# Side-chain changes in a nanobody modelled against a Leptotrichia MORN repeat protein

The starting design was a 122-residue nanobody that lay across the strands of its target, a MORN repeat protein from Leptotrichia. Nothing was measured in the laboratory; all structures and outcomes were computed.

Target sequence: MEETLRVREDKIALKYFRIVKEGNVDVYFRKGKRYTGMVEMTTKDNVVTGTGKIVDGYKEGEWKFFYPNGKYLGLNVFFEGEKNGKIEKYYENGQLEFEGQYKNDRKIGEWKWFDESGNIIDVQTYDGTQIEKSDSVVVKKNGSGFLNILEIILRIIKVFR

Starting nanobody, numbered sequentially rather than by an antibody scheme: QVQLQESGGGLVQAGGSLRLSCAASGNIHSNSRMGWYRQAPGKERELVAGITSDGTTDYADSVKGRFTISRDNAKNTVYLQMNSLKPEDTAVYYCAVDIHAFPGSVTWFDYWGQGTQVTVSS

The two are predicted to dock like this:
């Protein structure tokens, strides 16, 4: 039987769960048992900012997120605690910030990042050998802290090869 | 890719203090949560403290009031001040980061470091 746990502004959730690692995934215990149920994150004004479920201690299925003003923020999909499926995030103005896919916590396929005006700022294709999103690599490649246009174009060309 | 380097572990007498540090390489600024796990011999690796990019903190009951987590966003560094240490705090401490900026999400830490040993003698 599924239950709903309402979590107010506790983004780390240690007030509600004992959280331990099994391999690479977090497992959620509540009152000494692996939690099974829906989780609803809210502001103090009861505005939903996130929903999803935990099954046998693992995040499972679609986890949806919302800005405090109620606009859609994005989605992460889990299978037995690992990211598995679609990921997407939007700016508050409604423009897509990025989208991609995971398989077993690894990025796969085409990933796209956009600025707030809807212009593409990066495109990467992953074969499933990396665990981590590489946004920091793009920022760090410029020793002066600026990303030059040639690097962006080369990344786009690499994707279309 | 995010790389994490912990430091500050060591041997300390019960009642003493230690300050752990962890520097993260890469751009974790906009969507990161950082935290500390610990693993005592024969036990599960357990989350004990976490902090969001805007500074919101939370602690496991076993360390609340004795440990303080903080972060320096300019240096991508998280700290764990451990006071009033007890022998049961003996563990390997792992720094961890969650690079997703999904407010309203419960924690999921994707990356962690090699760990630093803390040993509290009675």
């Amino acid at each position: 039987m599924e239950e709903t746990l309402r979590v107010r502004e506790d983004k780390i959730a240690l007030k509600y769960f004992r959280i331990v690692k099994e391999g690479n995934v977090d497992v959620y215990f509540r009152k000494g048992k692996r939690y099974t149920g829906m989780v609803e994150m809210t502001t103090k004004d009861n505005v939903v900012t996130g929903t999803g479920k935990i099954v046998d201690g693992y995040k499972e299925g679609e986890w949806k997120f919302f800005y405090p003003n109620g606009k859609y923020l994005g989605l992460n999909v889990f299978f037995e605690g690992e990211k598995n499926g679609k990921i997407e995030k939007y700016y508050e103005n409604g423009q897509l910030e990025f989208e991609g896919q995971y398989k077993n916590d690894r990025k796969i396929g085409e990933w796209k990042w956009f600025d707030e005006s809807g212009n593409i700022i990066d495109v990467q294709t992953y074969d499933g050998t990396q665990i981590e999103k590489s946004d920091s690599v793009v920022v760090k490649k410029n020793g002066s802290g600026f990303l030059n246009i040639l690097e962006i174009i080369l990344r786009i060309i690499k994707v279309f090869r | 890719q995010v790389q994490l380097q912990e430091s500050g572990g060591g041997l300390v007498q019960a009642g003493g203090s230690l300050r752990l540090s962890c520097a993260a390489s890469g751009n974790i600024h906009s969507n990161s949560r950082m935290g500390w796990y610990r693993q005592a011999p024969g036990k599960e690796r357990e989350l004990v403290a976490g902090i969001t990019s805007d500074g919101t903190t939370d602690y496991a009951d076993s360390v609340k009031g004795r440990f303080t987590i903080s972060r320096d966003n300019a240096k991508n560094t998280v700290y764990l001040q451990m006071n009033s240490l007890k022998p049961e705090d003996t563990a390997v401490y792992y720094c961890a980061v969650d690079i997703h900026a999904f407010p309203g999400s419960v924690t999921w830490f994707d990356y962690w470091g090699q760990g630093t040993q803390v040993t509290v003698s009675s």

Binder framework residues Arg45 and Leu47 made backbone hydrogen bonds with target Lys21 and Ile19, while binder Glu44 and Glu46 formed salt bridges with target Arg18. CDR2 met the target loop around Leu14. CDR3 placed Phe102 and Val106 on two largely hydrophobic patches.

## Tyr59Trp/Ser105Val

Binder Tyr59, in CDR2, grazed target Leu14, and Ser105, in CDR3, rested against target Phe65. With both replaced, the modelled complex seemed far more loosely bound. No reliable pose emerged to explain why, and the starting design remained the parent sequence.

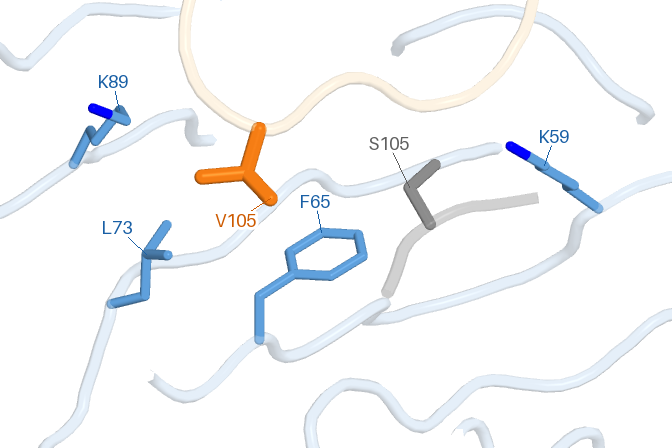
Ser105Val laid onto the earlier pose near target Phe65 and Leu73, with the old side chain gray, the new one orange and target residues blue. Only one of the repeated predictions is pictured each time, with dashes for its possible hydrogen bonds; the text counts only contacts that most of the models share.

## Pro103Phe/Trp108Met

In CDR3, Pro103 touched target Leu73, and Trp108 lay against target Phe65, Phe78 and Lys83. Changing both was predicted to hurt binding severely. The variant could not be placed with confidence, leaving no contacts to interpret, and it was discarded.

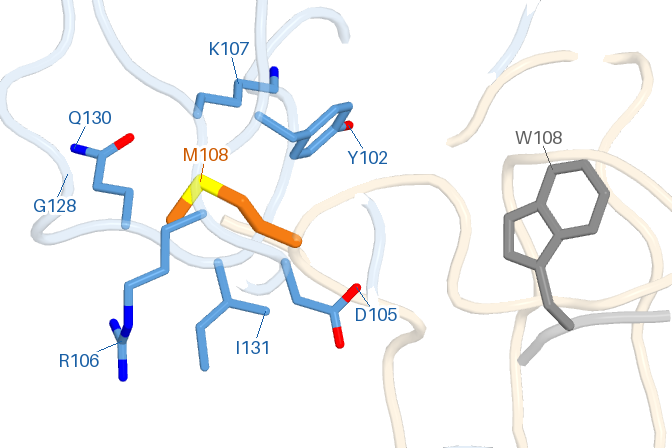
Trp108Met laid onto the earlier pose, with target Tyr102, Asp105 and Ile131.

## Arg33Asn/His100Pro

Arg33, in CDR1, hydrogen-bonded to the target's Lys11 backbone and touched its Ile12; His100, in CDR3, hydrogen-bonded to target Lys83. The variant was expected to bind far less avidly than the parent sequence and was dropped. Losing those bonds may have mattered, but there was no dependable pose to check.

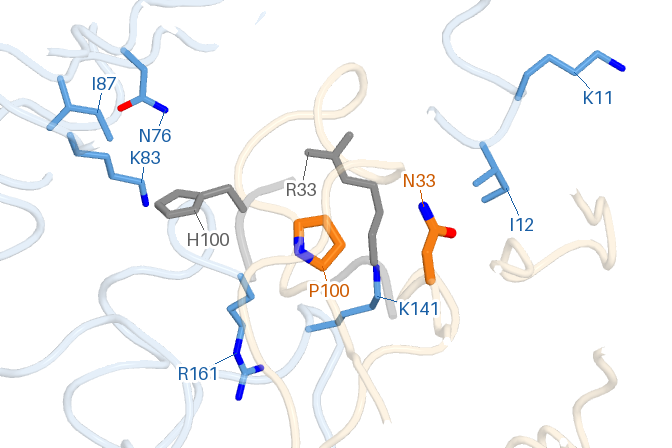
Arg33Asn and His100Pro, with target Lys11, Ile12 and Lys83.

## Phe102Arg/Tyr111Ile

Binder Phe102 sat among target Phe65, Leu73, Leu75, Ile87, Lys89 and Phe98. Later in CDR3, Tyr111 touched target Glu132 and hydrogen-bonded to its backbone. For this variant, the interface was computed to bind much worse, and the parent sequence stood. A charge plausibly suited the hydrophobic patch poorly, although the pose was unresolved and neither change was isolated.

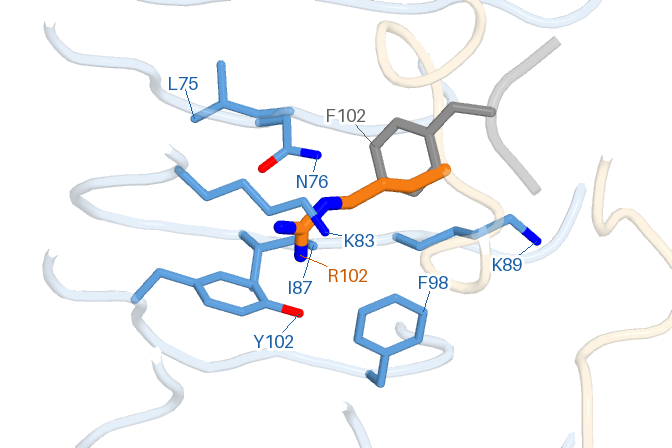
Phe102Arg laid onto the earlier pose, with target Leu75, Ile87 and Phe98.

## Phe102Asp/Tyr111Phe

These changes put an acid in place of the binder ring on the target's Leu73 patch and removed the hydroxyl from the tyrosine beside target Glu132. Relative to the parent sequence, they were predicted to disfavor complex formation and were not kept. In a shifted pose, Asp102 formed a salt bridge with target Lys83, hydrogen-bonded to target Tyr102 and touched target Ile87, while Phe111 made little contact. The polar bonds probably could not repay the lost aromatic packing.

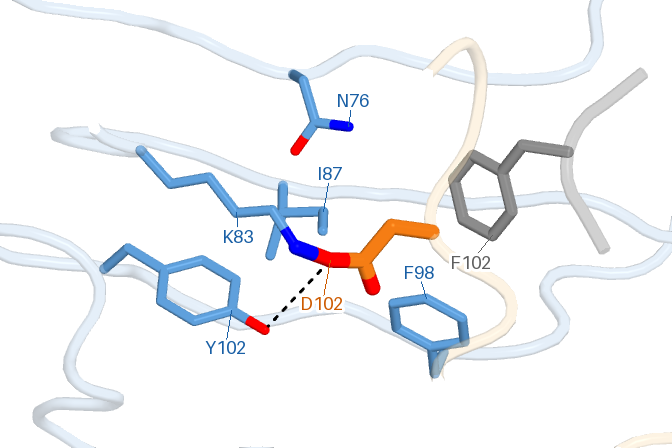
Phe102Asp, with the old binder laid onto the new pose, near target Lys83, Ile87 and Tyr102.

## Phe102Trp

The binder ring on the target's Leu73 patch was enlarged on its own. The modelled complex seemed about as tightly bound, so the parent sequence was retained. Trp102 kept the old contacts and added target Gly74, while binder Arg33 lost its hydrogen bond to target Lys11, possibly offsetting any gain.

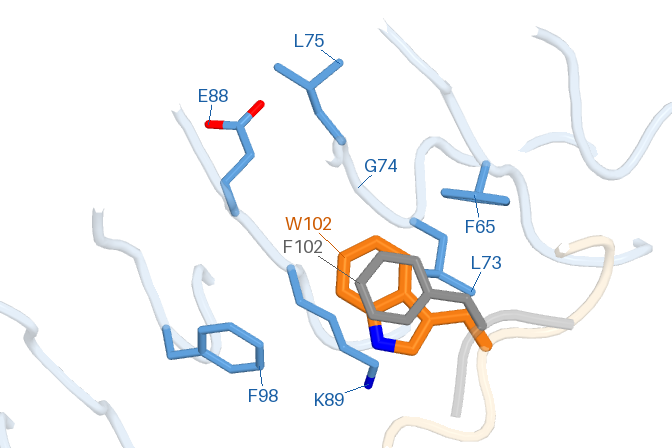
Phe102Trp, with target Phe65, Leu73, Gly74 and Leu75.

## Tyr59Phe/Val106Phe

Binder Tyr59 only brushed target Leu14, whereas Val106 contacted target Tyr28, Met41, Lys59 and Trp63. The two changes helped predicted binding and entered the parent sequence. The pose shifted, and Phe106 additionally reached target Ile12, Ala13, Phe17 and Val39, although hydrogen bonds to target Lys11 and Lys59 were lost. Because binder Phe59 remained peripheral, better filling of this hydrophobic pocket was the likelier explanation, but the changes were not separated.

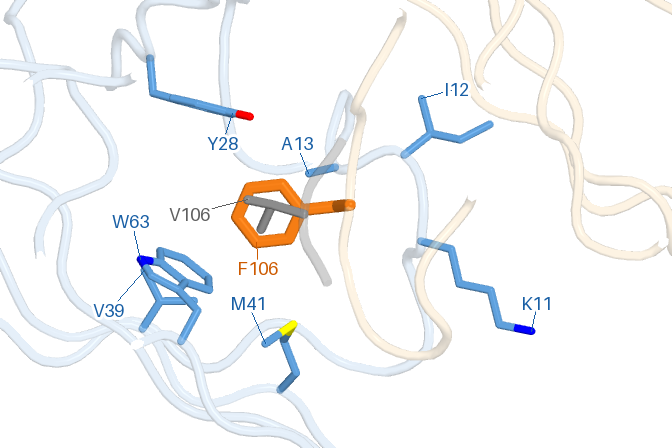
Val106Phe, with target Ala13, Tyr28, Val39, Met41 and Trp63.

## Phe106Thr

Binder Phe106, seated among target Phe17, Tyr28 and Trp63, became threonine. This variant was expected to bind far less avidly and was rejected. The pose moved, leaving Thr106 with only a glancing contact to target Lys59. A small, polar side chain apparently could not hold the pocket.

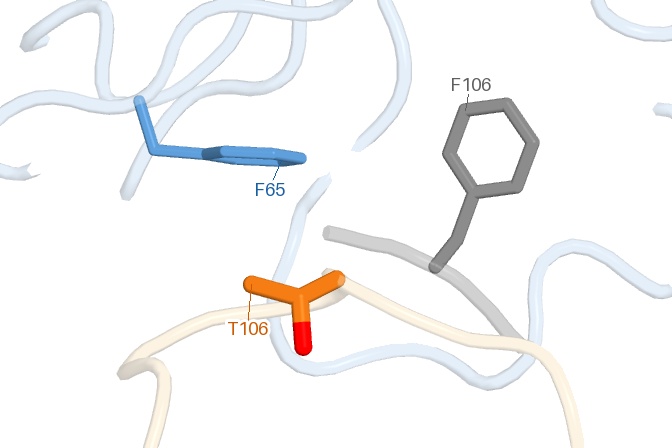
Phe106Thr, with the old binder laid onto the new pose, and target Phe65.

## Trp108Asp

In the parent sequence, binder Trp108 now leaned on target Lys83. With aspartate there, the interface was computed to bind worse, and tryptophan stayed. Asp108 formed a salt bridge with target Lys59, but the pose shifted and binder Phe102 lost target Leu75. The short acid may have reached its partner at the expense of packing elsewhere.

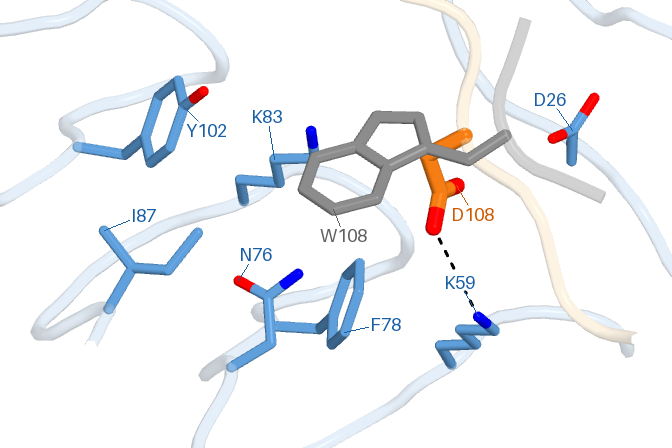
Trp108Asp, with target Asp26, Lys59 and Lys83.

## Phe59Tyr/Pro103Ile

Binder Phe59, at the edge of target Leu14, reverted to tyrosine, and Pro103, against target Leu73, became isoleucine. The pair seemed to disfavor complex formation in the model and was set aside. Both kept their contacts, but binder Phe102 lost target Gly74 and Leu75, and binder Trp108 lost target Lys83. Proline's rigidity may have helped position its CDR3 neighbors.

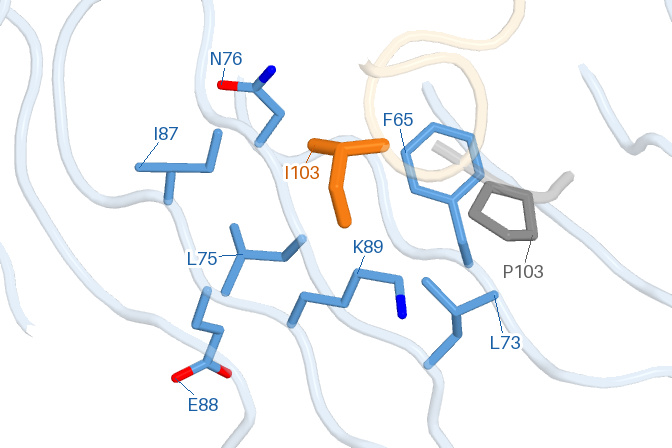
Pro103Ile, with the old binder laid onto the new pose, near target Leu73 and Leu75.

## Phe102Trp alongside Phe59 and Phe106

Binder Phe102, still on the target patch around Leu73 and Leu75, was again changed to tryptophan. This time the modelled complex seemed more tightly bound, and the change was carried forward. Trp102 covered the same patch except target Phe98, while binder Thr107 regained its hydrogen bond to the target Lys11 backbone and binder Arg45 again touched target Lys21. The larger ring's value apparently depended on how the surrounding loop sat.

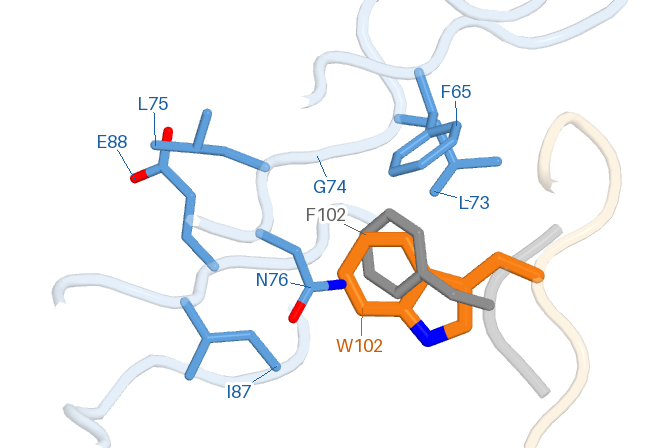
Phe102Trp, with target Phe65, Leu73, Leu75 and Ile87.

## Ser105Asp/Phe106Trp

Binder Ser105 touched target Phe65, and Phe106 filled the pocket lined by target Val7, Phe17, Tyr28 and Trp63. Replacing both was predicted to hurt binding greatly, and neither change was kept. Asp105 gained a salt bridge with target Lys59, but Trp106 lacked the contact with target Trp63, and binder Thr107 and Trp108 also lost contacts. An overfilled pocket or a charge beside target Phe65 could have been responsible.

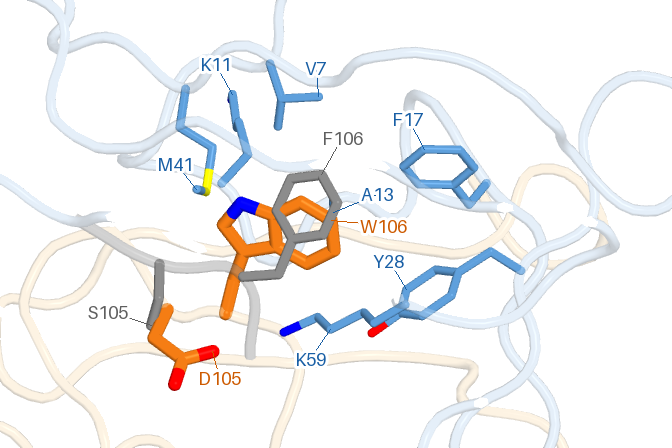
Ser105Asp and Phe106Trp, with target Phe17, Tyr28, Met41 and Lys59.

## Trp108Glu/Tyr111Trp

Binder Trp108 lay against target Lys59, Phe65 and Phe78, while Tyr111 had no persistent partner. The variant was expected to bind more avidly and became the parent sequence. Glu108 formed a salt bridge with target Lys59 despite the nearby like charge of target Asp26, and Trp111 spread along target Ile131 to Ser134. Glutamate may have reached the lysine more easily than aspartate had, but the new tryptophan packing could equally explain the gain.

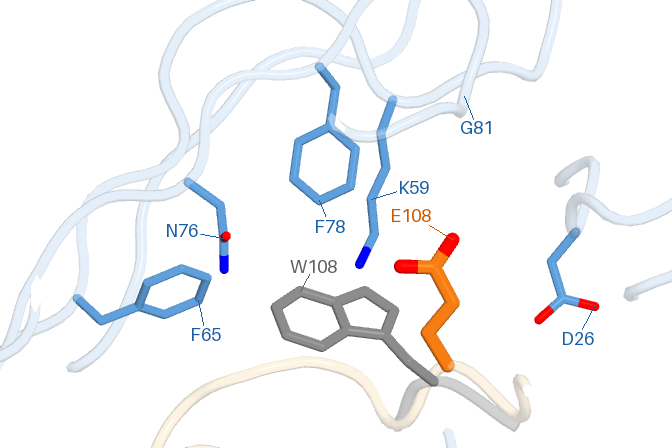
Trp108Glu, with target Asp26, Lys59, Phe65 and Phe78.

## Phe106Met

Binder Phe106, spanning the pocket from target Val7 to Trp63, became methionine. This seemed to leave predicted complex formation essentially unaffected, and phenylalanine was retained. Met106 made fewer contacts but kept target Phe17, Tyr28, Met41 and Trp63, suggesting that a flexible hydrophobic chain could stand in for the ring.

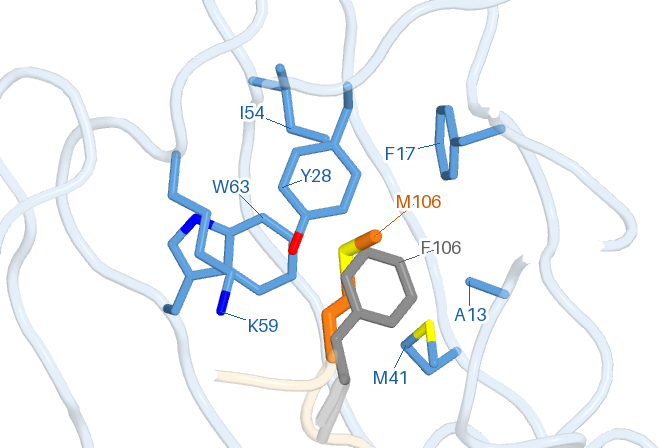
Phe106Met, with target Phe17, Tyr28, Met41 and Trp63.

## Ser105Arg/Thr107Gln

Binder Ser105 rested on target Phe65, while Thr107 hydrogen-bonded to the target's Lys11 backbone and touched its Ile12. The predicted verdict was destabilizing for binding, and the parent sequence stood. Arg105 found a salt bridge with target Glu9 but left target Phe65, and Gln107 merely skimmed target Lys59. The new ion pair probably did not compensate for losing threonine's hold on the target loop.

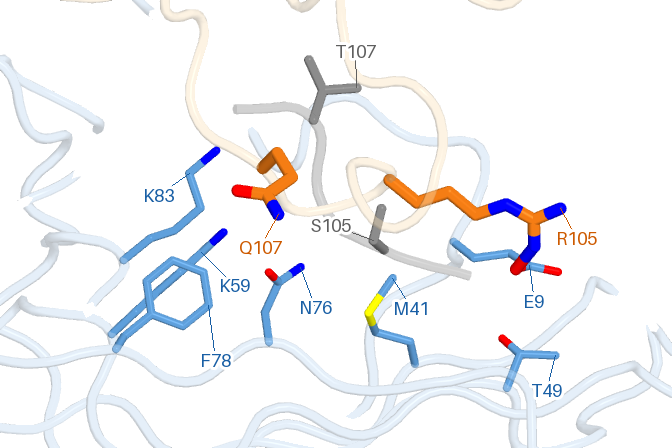
Ser105Arg and Thr107Gln, with target Glu9, Met41 and Lys59.

## The resulting design

The best design carried Tyr59Phe/Phe102Trp/Val106Phe/Trp108Glu/Tyr111Trp. It was predicted to bind far better than the starting design, with a confidently modelled interface.

Final sequence: QVQLQESGGGLVQAGGSLRLSCAASGNIHSNSRMGWYRQAPGKERELVAGITSDGTTDFADSVKGRFTISRDNAKNTVYLQMNSLKPEDTAVYYCAVDIHAWPGSFTEFDWWGQGTQVTVSS

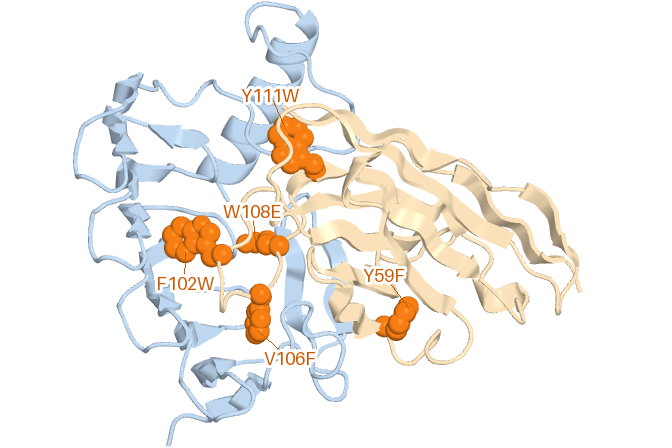
The final complex, with the target pale blue, the binder pale orange and side chains that differ from the start as orange spheres.

The predictions favored two hydrophobic anchors in the binder's CDR3: an aromatic ring at 102, with tryptophan preferred once Phe59 and Phe106 were present, and phenylalanine or methionine at 106, in the pocket around target Tyr28. Binder Glu108 and Trp111 were favored as a pair, facing target Lys59 and the target's Ile131 to Ser134 loop. Binder Pro103, Ser105 and Thr107 appeared worth keeping, although each was changed only alongside another residue. The framework's backbone pairing with target Ile19 and Lys21 persisted but was never probed directly.

The predictions disfavored threonine at binder position 106, aspartate at 108, and the paired changes that put a charge at 102 or 105 or tryptophan at 106. New salt bridges repeatedly accompanied weaker predicted binding when neighboring packing or hydrogen bonds were lost, so they are best sought where both anchors and their supporting loop can stay seated.